The target was Doc (death on curing), the toxin of a toxin–antitoxin pair, taken from a hydrothermal vent metagenome. Its site was a largely helical surface on which acidic side chains bordered hydrophobic patches, and the binder was a nanobody. Every structure and outcome described here came from computation, and no binding was measured.

The target sequence was: MKKYIVEILDNAIVEIENITDYIAEDSVTNALNWYEDITEKIRSLDSMPERCPIADENPYFDFEVHCLLVSDYRVLYRINGNKVEILHIKHPRMNR

The starting nanobody, numbered sequentially rather than by an antibody scheme, was: QVQLAESGGGLVQPGGSLRLSCSASGGDGNSILSGWYRQAPGKQRELVASIFGVRLNVTNYADSVKGRFTISRDNVEKRVYLEMNNLKPEDTAVYYCNAFVFGLNYWGQGTQVTVSS

At the outset, Asn30 in the binder's CDR1 hydrogen-bonded to target Glu17, while Ile32 rested on target Thr20 and Tyr35. In CDR2, Phe52 covered a mostly nonpolar patch and residues 54 to 56 gathered around target Asp21. CDR3 contributed Phe100, Phe102 and Leu104. Each round mutated the running best and was judged against it, and mutations were carried forward only when the prediction improved.

Round 1, Phe52Val+Val54His, was predicted to be severely damaging. Phe52 had spanned target Thr20, Ala24, Val28, Ala31 and Leu32, and Val54 had lain against target Glu17. The variant could not be placed reliably. Valine was probably too small to replace the ring, although the histidine may have shared the blame.

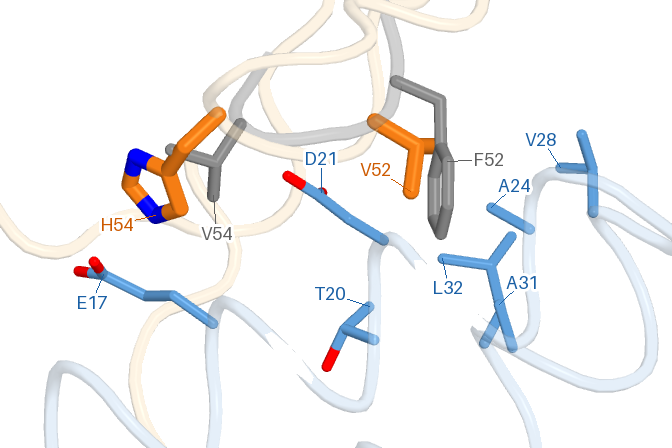
Phe52Val+Val54His, with old side chains in gray, new ones in orange and target residues, including Glu17, Asp21, Ala24 and Val28, in blue. Here and below, any dashes link polar atoms that lie close in one sampled model; only those that persist from model to model count as bonds in the text.

With Leu56Asp+Val101Pro in round 2, the modelled interface deteriorated. No dependable pose emerged, but Leu56 had sat against target Asp21, Ala24 and Glu25, where another carboxylate would probably be repelled. Val101 had only grazed target Tyr35, so any harm from proline may have come through the shape of CDR3.

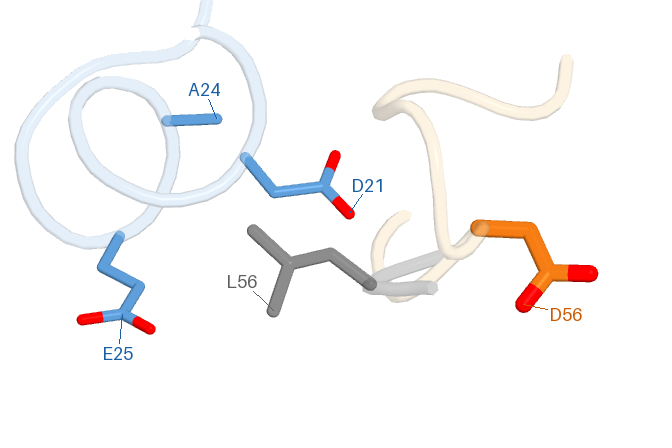
Leu56Asp, laid onto the earlier design's pose, beside target Asp21, Ala24 and Glu25.

Round 3 introduced Ile32Leu+Phe102Trp, which was predicted to be harmful. Phe102 had nestled among target Ile8, Ile13, Ile16, Tyr35 and Thr39; tryptophan gave up both the packing and the backbone hydrogen bond with Tyr35. The new leucine reached target Glu17, while binder Asn30 lost its hold on that residue, suggesting that CDR1 had been displaced.

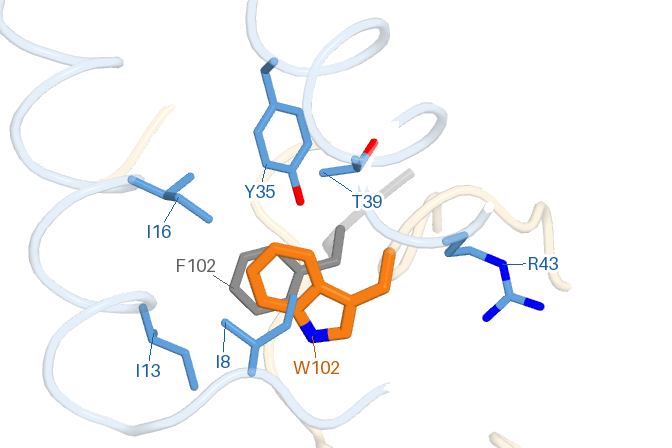
Phe102Trp among target Ile8, Ile13, Ile16, Tyr35, Thr39 and Arg43.

Val54Ala+Arg55Gln, in round 4, was predicted to be tolerated, without gain. Alanine reproduced the valine's contacts. Glutamine lost the arginine's salt bridge to target Asp21 and hydrogen bond to target Asn18, but retained the backbone bond to Asp21. This stretch of CDR2 seemed to rely more on its main chain than on its charge.

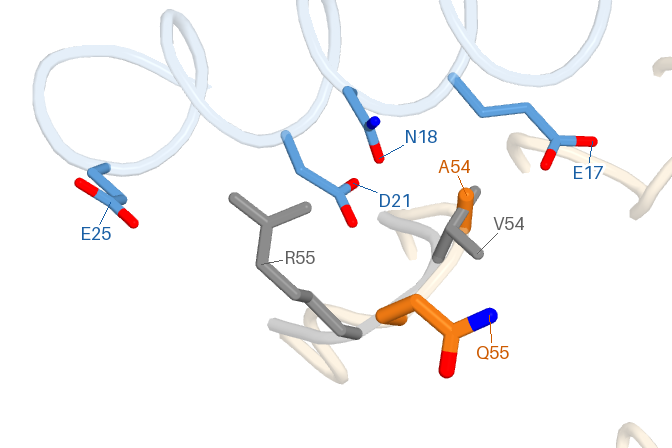
Val54Ala+Arg55Gln beside target Glu17, Asn18, Asp21 and Glu25.

In round 5, Phe52Tyr+Leu56Tyr made the modelled interface deteriorate sharply, leaving the nanobody's position uncertain. A hydroxyl at position 52 may have been costly to bury against the target's nonpolar patch, and a ring at 56 may have fitted poorly over target Ala24.

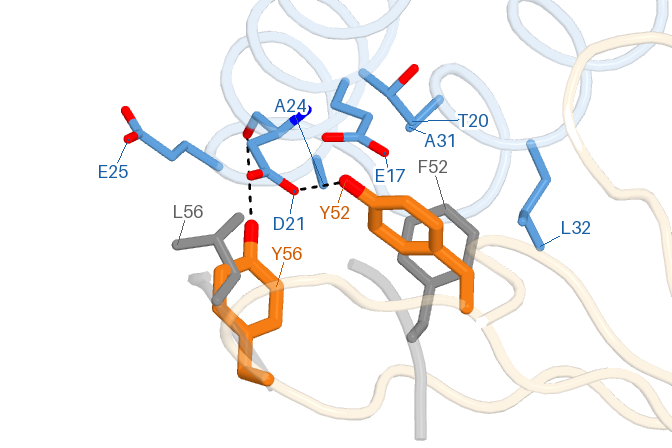
Phe52Tyr+Leu56Tyr with target residues including Thr20, Ala24, Glu25, Ala31 and Leu32.

Round 6, Leu56Tyr+Leu104Gln, was predicted to be damaging. Tyrosine still covered target Asp21, Ala24 and Glu25, but glutamine scarcely reached target Arg43, on which Leu104 had leaned, and binder Ile32 parted from target Thr20. The milder setback than in round 5, which shared Leu56Tyr, suggested that Phe52Tyr had done harm of its own.

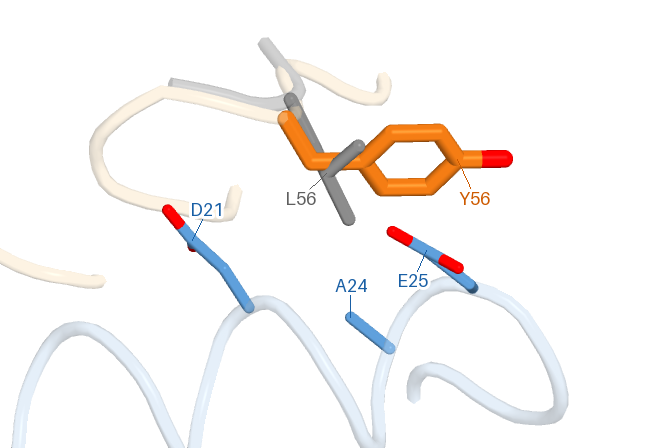
Leu56Tyr beside target Asp21, Ala24 and Glu25.

Gly53Tyr+Phe102Thr followed in round 7 and was predicted to be very harmful. With no trustworthy pose, the new contacts were unknown. Small, polar threonine probably could not cover the target's isoleucine cluster, while replacing Gly53, at the fringe of target Asp21, may have strained CDR2.

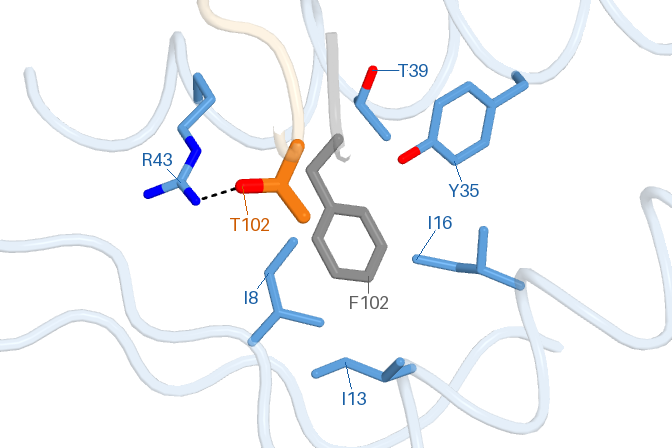
Phe102Thr with target Ile8, Ile13, Ile16, Tyr35, Thr39 and Arg43.

In round 8, Arg55Val+Phe102Leu improved the modelled interface greatly and became the running best. Leu102 packed against only Ile8 and Ile13 of the target but preserved the backbone hydrogen bonds to Tyr35 and Arg43, and binder Gly103 gained one to Tyr35. Val55 gave up the salt bridge yet kept its backbone bond to target Asp21. The smaller leucine may have let CDR3 settle more closely, though neither mutation was tested alone. Binder Asp28 now lay near the like-charged target Asp10.

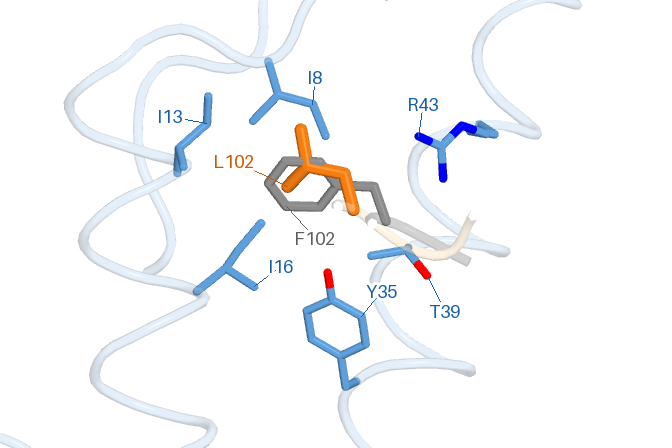
Phe102Leu among target Ile8, Ile13, Ile16, Tyr35, Thr39 and Arg43.

Round 9, Asp28Leu+Phe100Leu+Leu104Phe, was predicted to be harmless but no better. Leu28 removed the charge near target Asp10 and met target Ile13, and Phe104 stayed on target Arg43. Leu100 held target Tyr35 but no longer reached target Leu32 or Glu36, while binder Leu102 left target Ile8. Gains and losses may have cancelled.

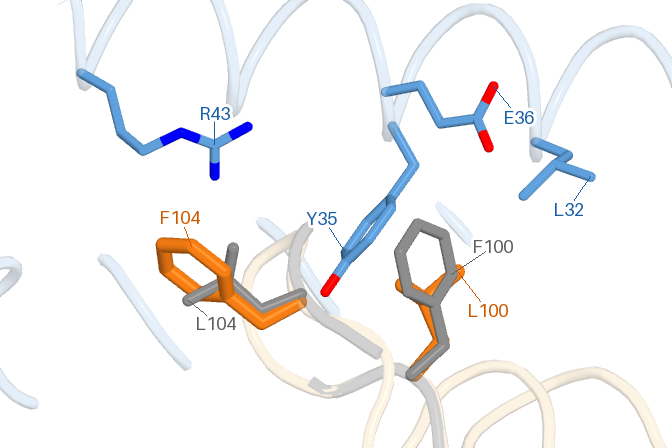
Phe100Leu+Leu104Phe beside target Leu32, Tyr35, Glu36 and Arg43.

Under Gly53Leu+Leu102Met in round 10, the modelled interface deteriorated. Methionine extended the packing to target Ile16, Glu17 and Tyr35, whereas Leu53 remained peripheral. Although further contacts formed elsewhere, binder Asn30 lost its hydrogen bonds and packing with target Glu17. As in round 3, that loss accompanied a longer side chain at 102, and it may have outweighed the added contact.

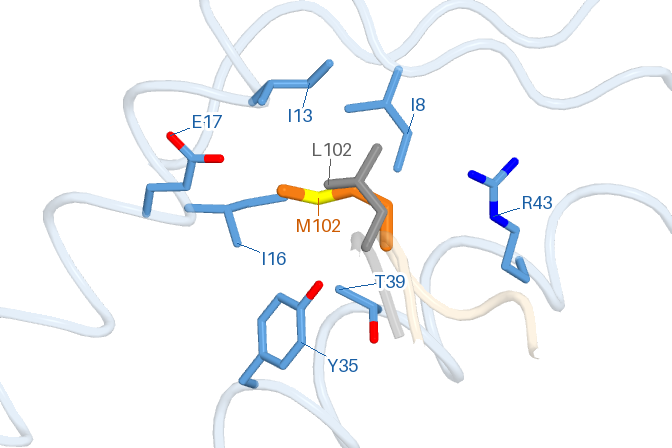
Leu102Met with target residues including Ile8, Ile13, Ile16, Glu17 and Tyr35.

Round 11 tested Leu56Ala+Val101Thr, a pair predicted to be harmful. Alanine only brushed target Asp21 and Ala24, forfeiting the leucine's packing and the backbone bond it had by then formed to Asp21. Thr101 remained marginal, but binder Gly103 and Leu104 lost their contacts with target Tyr35 and Arg43, respectively, so either loop could have been responsible.

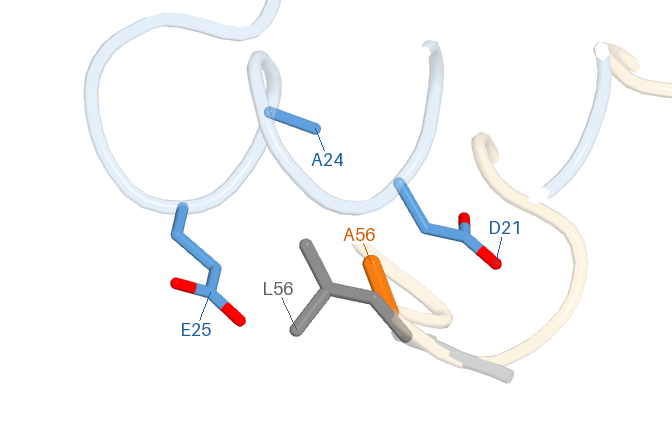
Leu56Ala beside target Asp21, Ala24 and Glu25.

Asn30Arg+Phe100Leu+Val101Ile, in round 12, left the modelled interface about level and was not retained. Arginine kept the backbone bond and packing with target Glu17 but lost the asparagine's other hydrogen bond, and formed no salt bridge despite its charge. Leu100 again packed only against target Tyr35, which Ile101 hardly touched. An aromatic ring at 100 thus appeared dispensable.

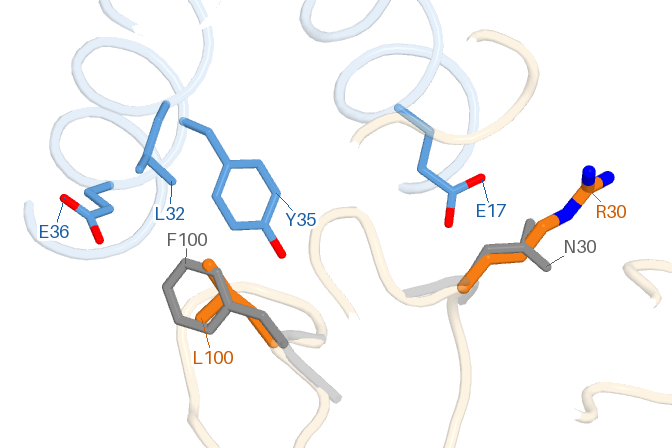
Asn30Arg+Phe100Leu with target Glu17, Leu32, Tyr35 and Glu36.

Round 13, Asp28Lys+Phe100Tyr, was predicted to be advantageous and was carried forward. Lys28 replaced a likely repulsion with salt bridges to target Glu7 and Asp10, hydrogen-bonded to the backbone of target Ile8 and lay against Ile13. Tyr100 kept the phenylalanine's packing and added a hydrogen bond to target Glu36. Lysine's charged tip and aliphatic stem plausibly suited this mixed acidic and nonpolar edge, but the credit could not be divided between the mutations.

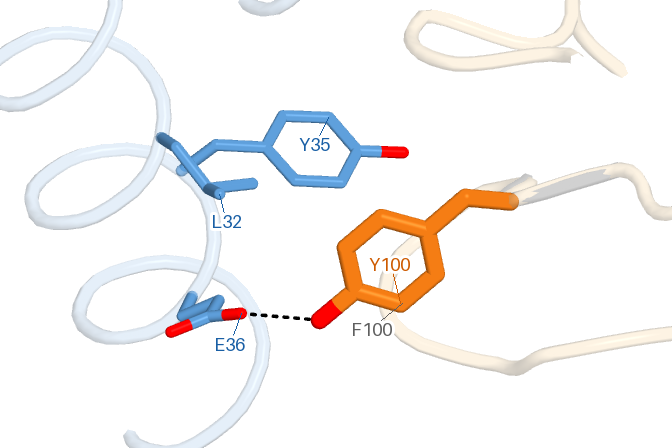
Phe100Tyr beside target Leu32, Tyr35 and Glu36.

In round 14, Ile32Val+Leu104Ile was predicted to be tolerated, and the running best stood. Valine still reached target Thr20 and Tyr35, while residue 104 only skimmed target Arg43 both before and after. The hydrogen bonds from binder Tyr100 to target Glu36 and from binder Gly103 to target Tyr35 disappeared, suggesting that neither was essential.

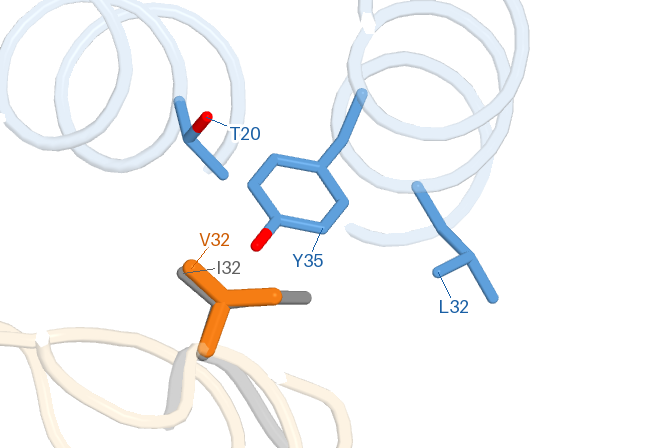
Ile32Val beside target Thr20, Leu32 and Tyr35.

Gly29Tyr+Ile32Trp+Gly103Asp, in round 15, caused the modelled interface to deteriorate badly, and no credible arrangement of the complex was found. Gly29 had bordered target Ile13 and Glu17, and Ile32 had fitted against target Thr20 and Tyr35, so large rings may have crowded CDR1. Aspartate could also have disturbed the backbone through which Gly103 bonded to Tyr35.

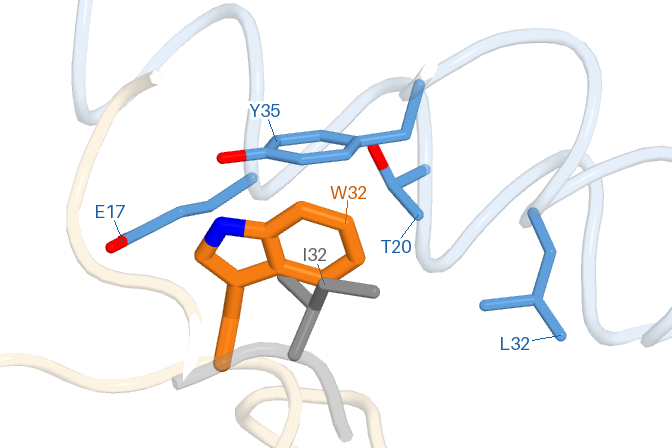
Ile32Trp with target Glu17, Thr20, Leu32 and Tyr35.

Round 16 brought Val55Phe+Leu102Asn, predicted to be highly damaging. Phe55 made the same backbone bond to target Asp21 as valine had. Asn102 kept its bond to target Tyr35 but lost that to Arg43, along with the packing against Ile8 and Ile13. Since asparagine resembles leucine in size, its polarity was the likeliest cause.

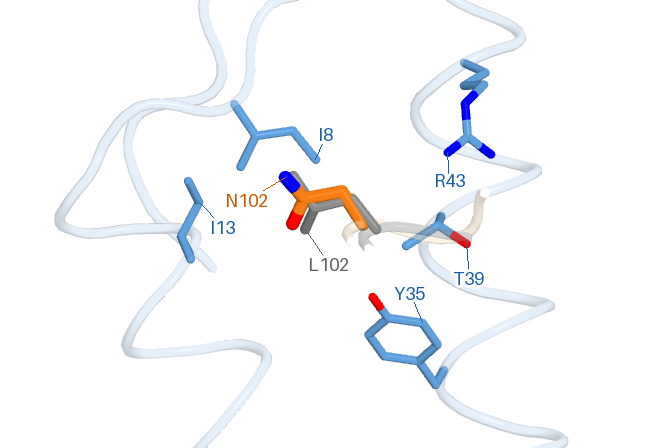
Leu102Asn among target Ile8, Ile13, Tyr35, Thr39 and Arg43.

For Asn30Leu+Leu56Asn+Leu104Lys in round 17, the predicted effect was harmful. Leu30 retained packing and a backbone bond with target Glu17 but could offer no side-chain hydrogen bond. Asn56 largely withdrew from the target helix, again pointing to the value of leucine there. Lys104 made little contact with target Arg43, and binder Gly103 lost its bond to target Tyr35.

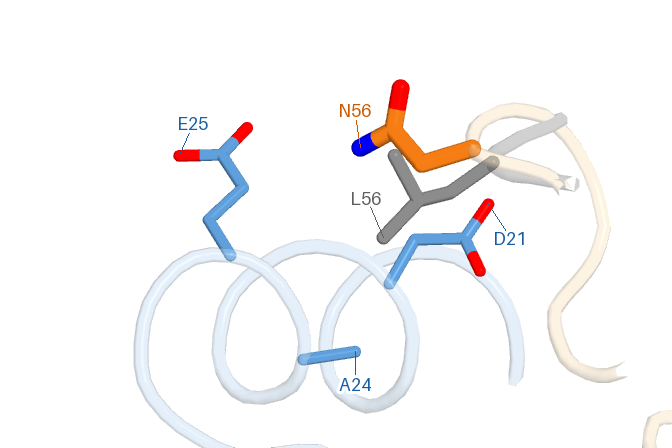
Leu56Asn beside target Asp21, Ala24 and Glu25.

With Ile32Leu+Val54His in round 18, the modelled interface deteriorated steeply. The leucine again added contact with target Glu17, while histidine left Glu17 to pack and hydrogen-bond with target Asp21. Binder residues 54 to 56 all lost their backbone bonds to Asp21, and Phe52 slipped off target Ala24. Histidine had probably disrupted CDR2, and a new bond from binder Tyr100 to target Thr39 did not compensate.

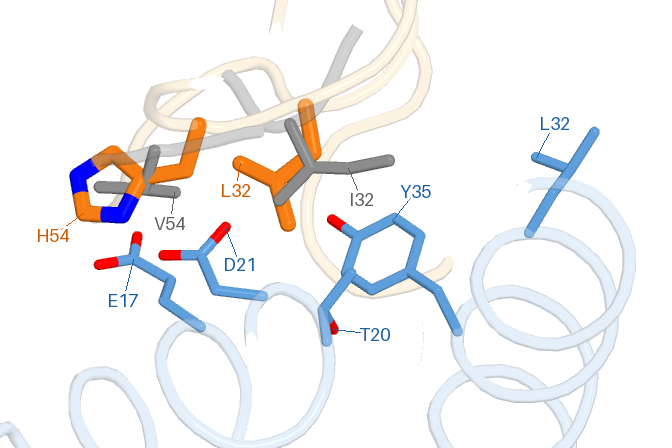
Ile32Leu+Val54His with target Glu17, Thr20, Asp21, Leu32 and Tyr35.

Round 19, Ile32Val+Tyr100Leu+Val101Ile, was predicted to be helpful and became the running best. Val32 stayed on target Thr20 and Tyr35, and Ile101 remained peripheral. Leu100 kept target Tyr35 but relinquished target Leu32 and Glu36. Each new residue had appeared earlier in a neutral round, and the contacts did not explain their joint benefit.

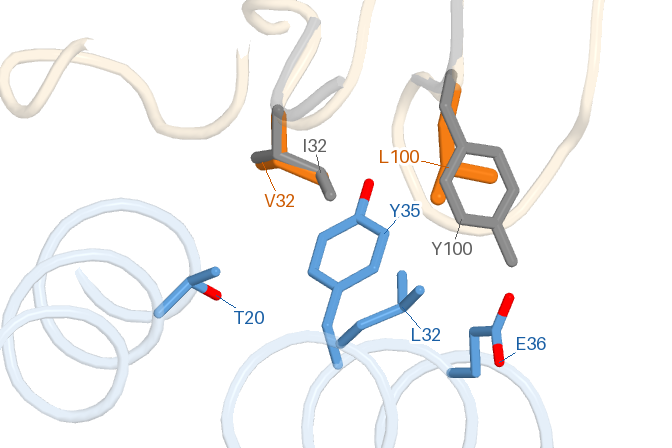
Ile32Val+Tyr100Leu beside target Thr20, Leu32, Tyr35 and Glu36.

The best design overall therefore carried Asp28Lys+Ile32Val+Arg55Val+Phe100Leu+Val101Ile+Phe102Leu. Its interface was modelled with confidence and was predicted to be far better than that of the starting nanobody.

Its sequence was: QVQLAESGGGLVQPGGSLRLSCSASGGKGNSVLSGWYRQAPGKQRELVASIFGVVLNVTNYADSVKGRFTISRDNVEKRVYLEMNNLKPEDTAVYYCNALILGLNYWGQGTQVTVSS

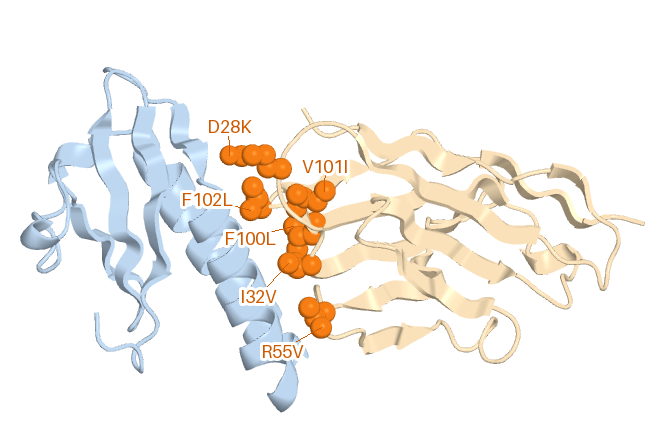
The whole final complex, with the target in pale blue, the binder in pale orange and side chains that differ from the start as orange spheres.

Although mutations were always tested in groups, the predictions as a whole favored hydrophobic anchors of well-matched size, supported by backbone hydrogen bonds. On the binder, these were Phe52 over the patch around target Ala24 and Val28, Leu56 along target Asp21, Ala24 and Glu25, and Leu102 against target Ile8 and Ile13. Valine or isoleucine suited position 32, and a small residue at 54 left the CDR2 backbone free to grip target Asp21. Lysine was favored at 28, facing target Glu7 and Asp10, as was continued contact between residue 30 and target Glu17. Position 55 needed no charge, and leucine sufficed at 100.

The predictions disfavored designs with polar or longer side chains in place of Leu102, any tested replacement of Phe52 or Leu56, histidine at 54, leucine or tryptophan at 32, or larger residues in place of the loop glycines. Additional contacts were no guarantee of improvement, particularly when they came at the expense of the hydrogen bonds to target Glu17 and Asp21.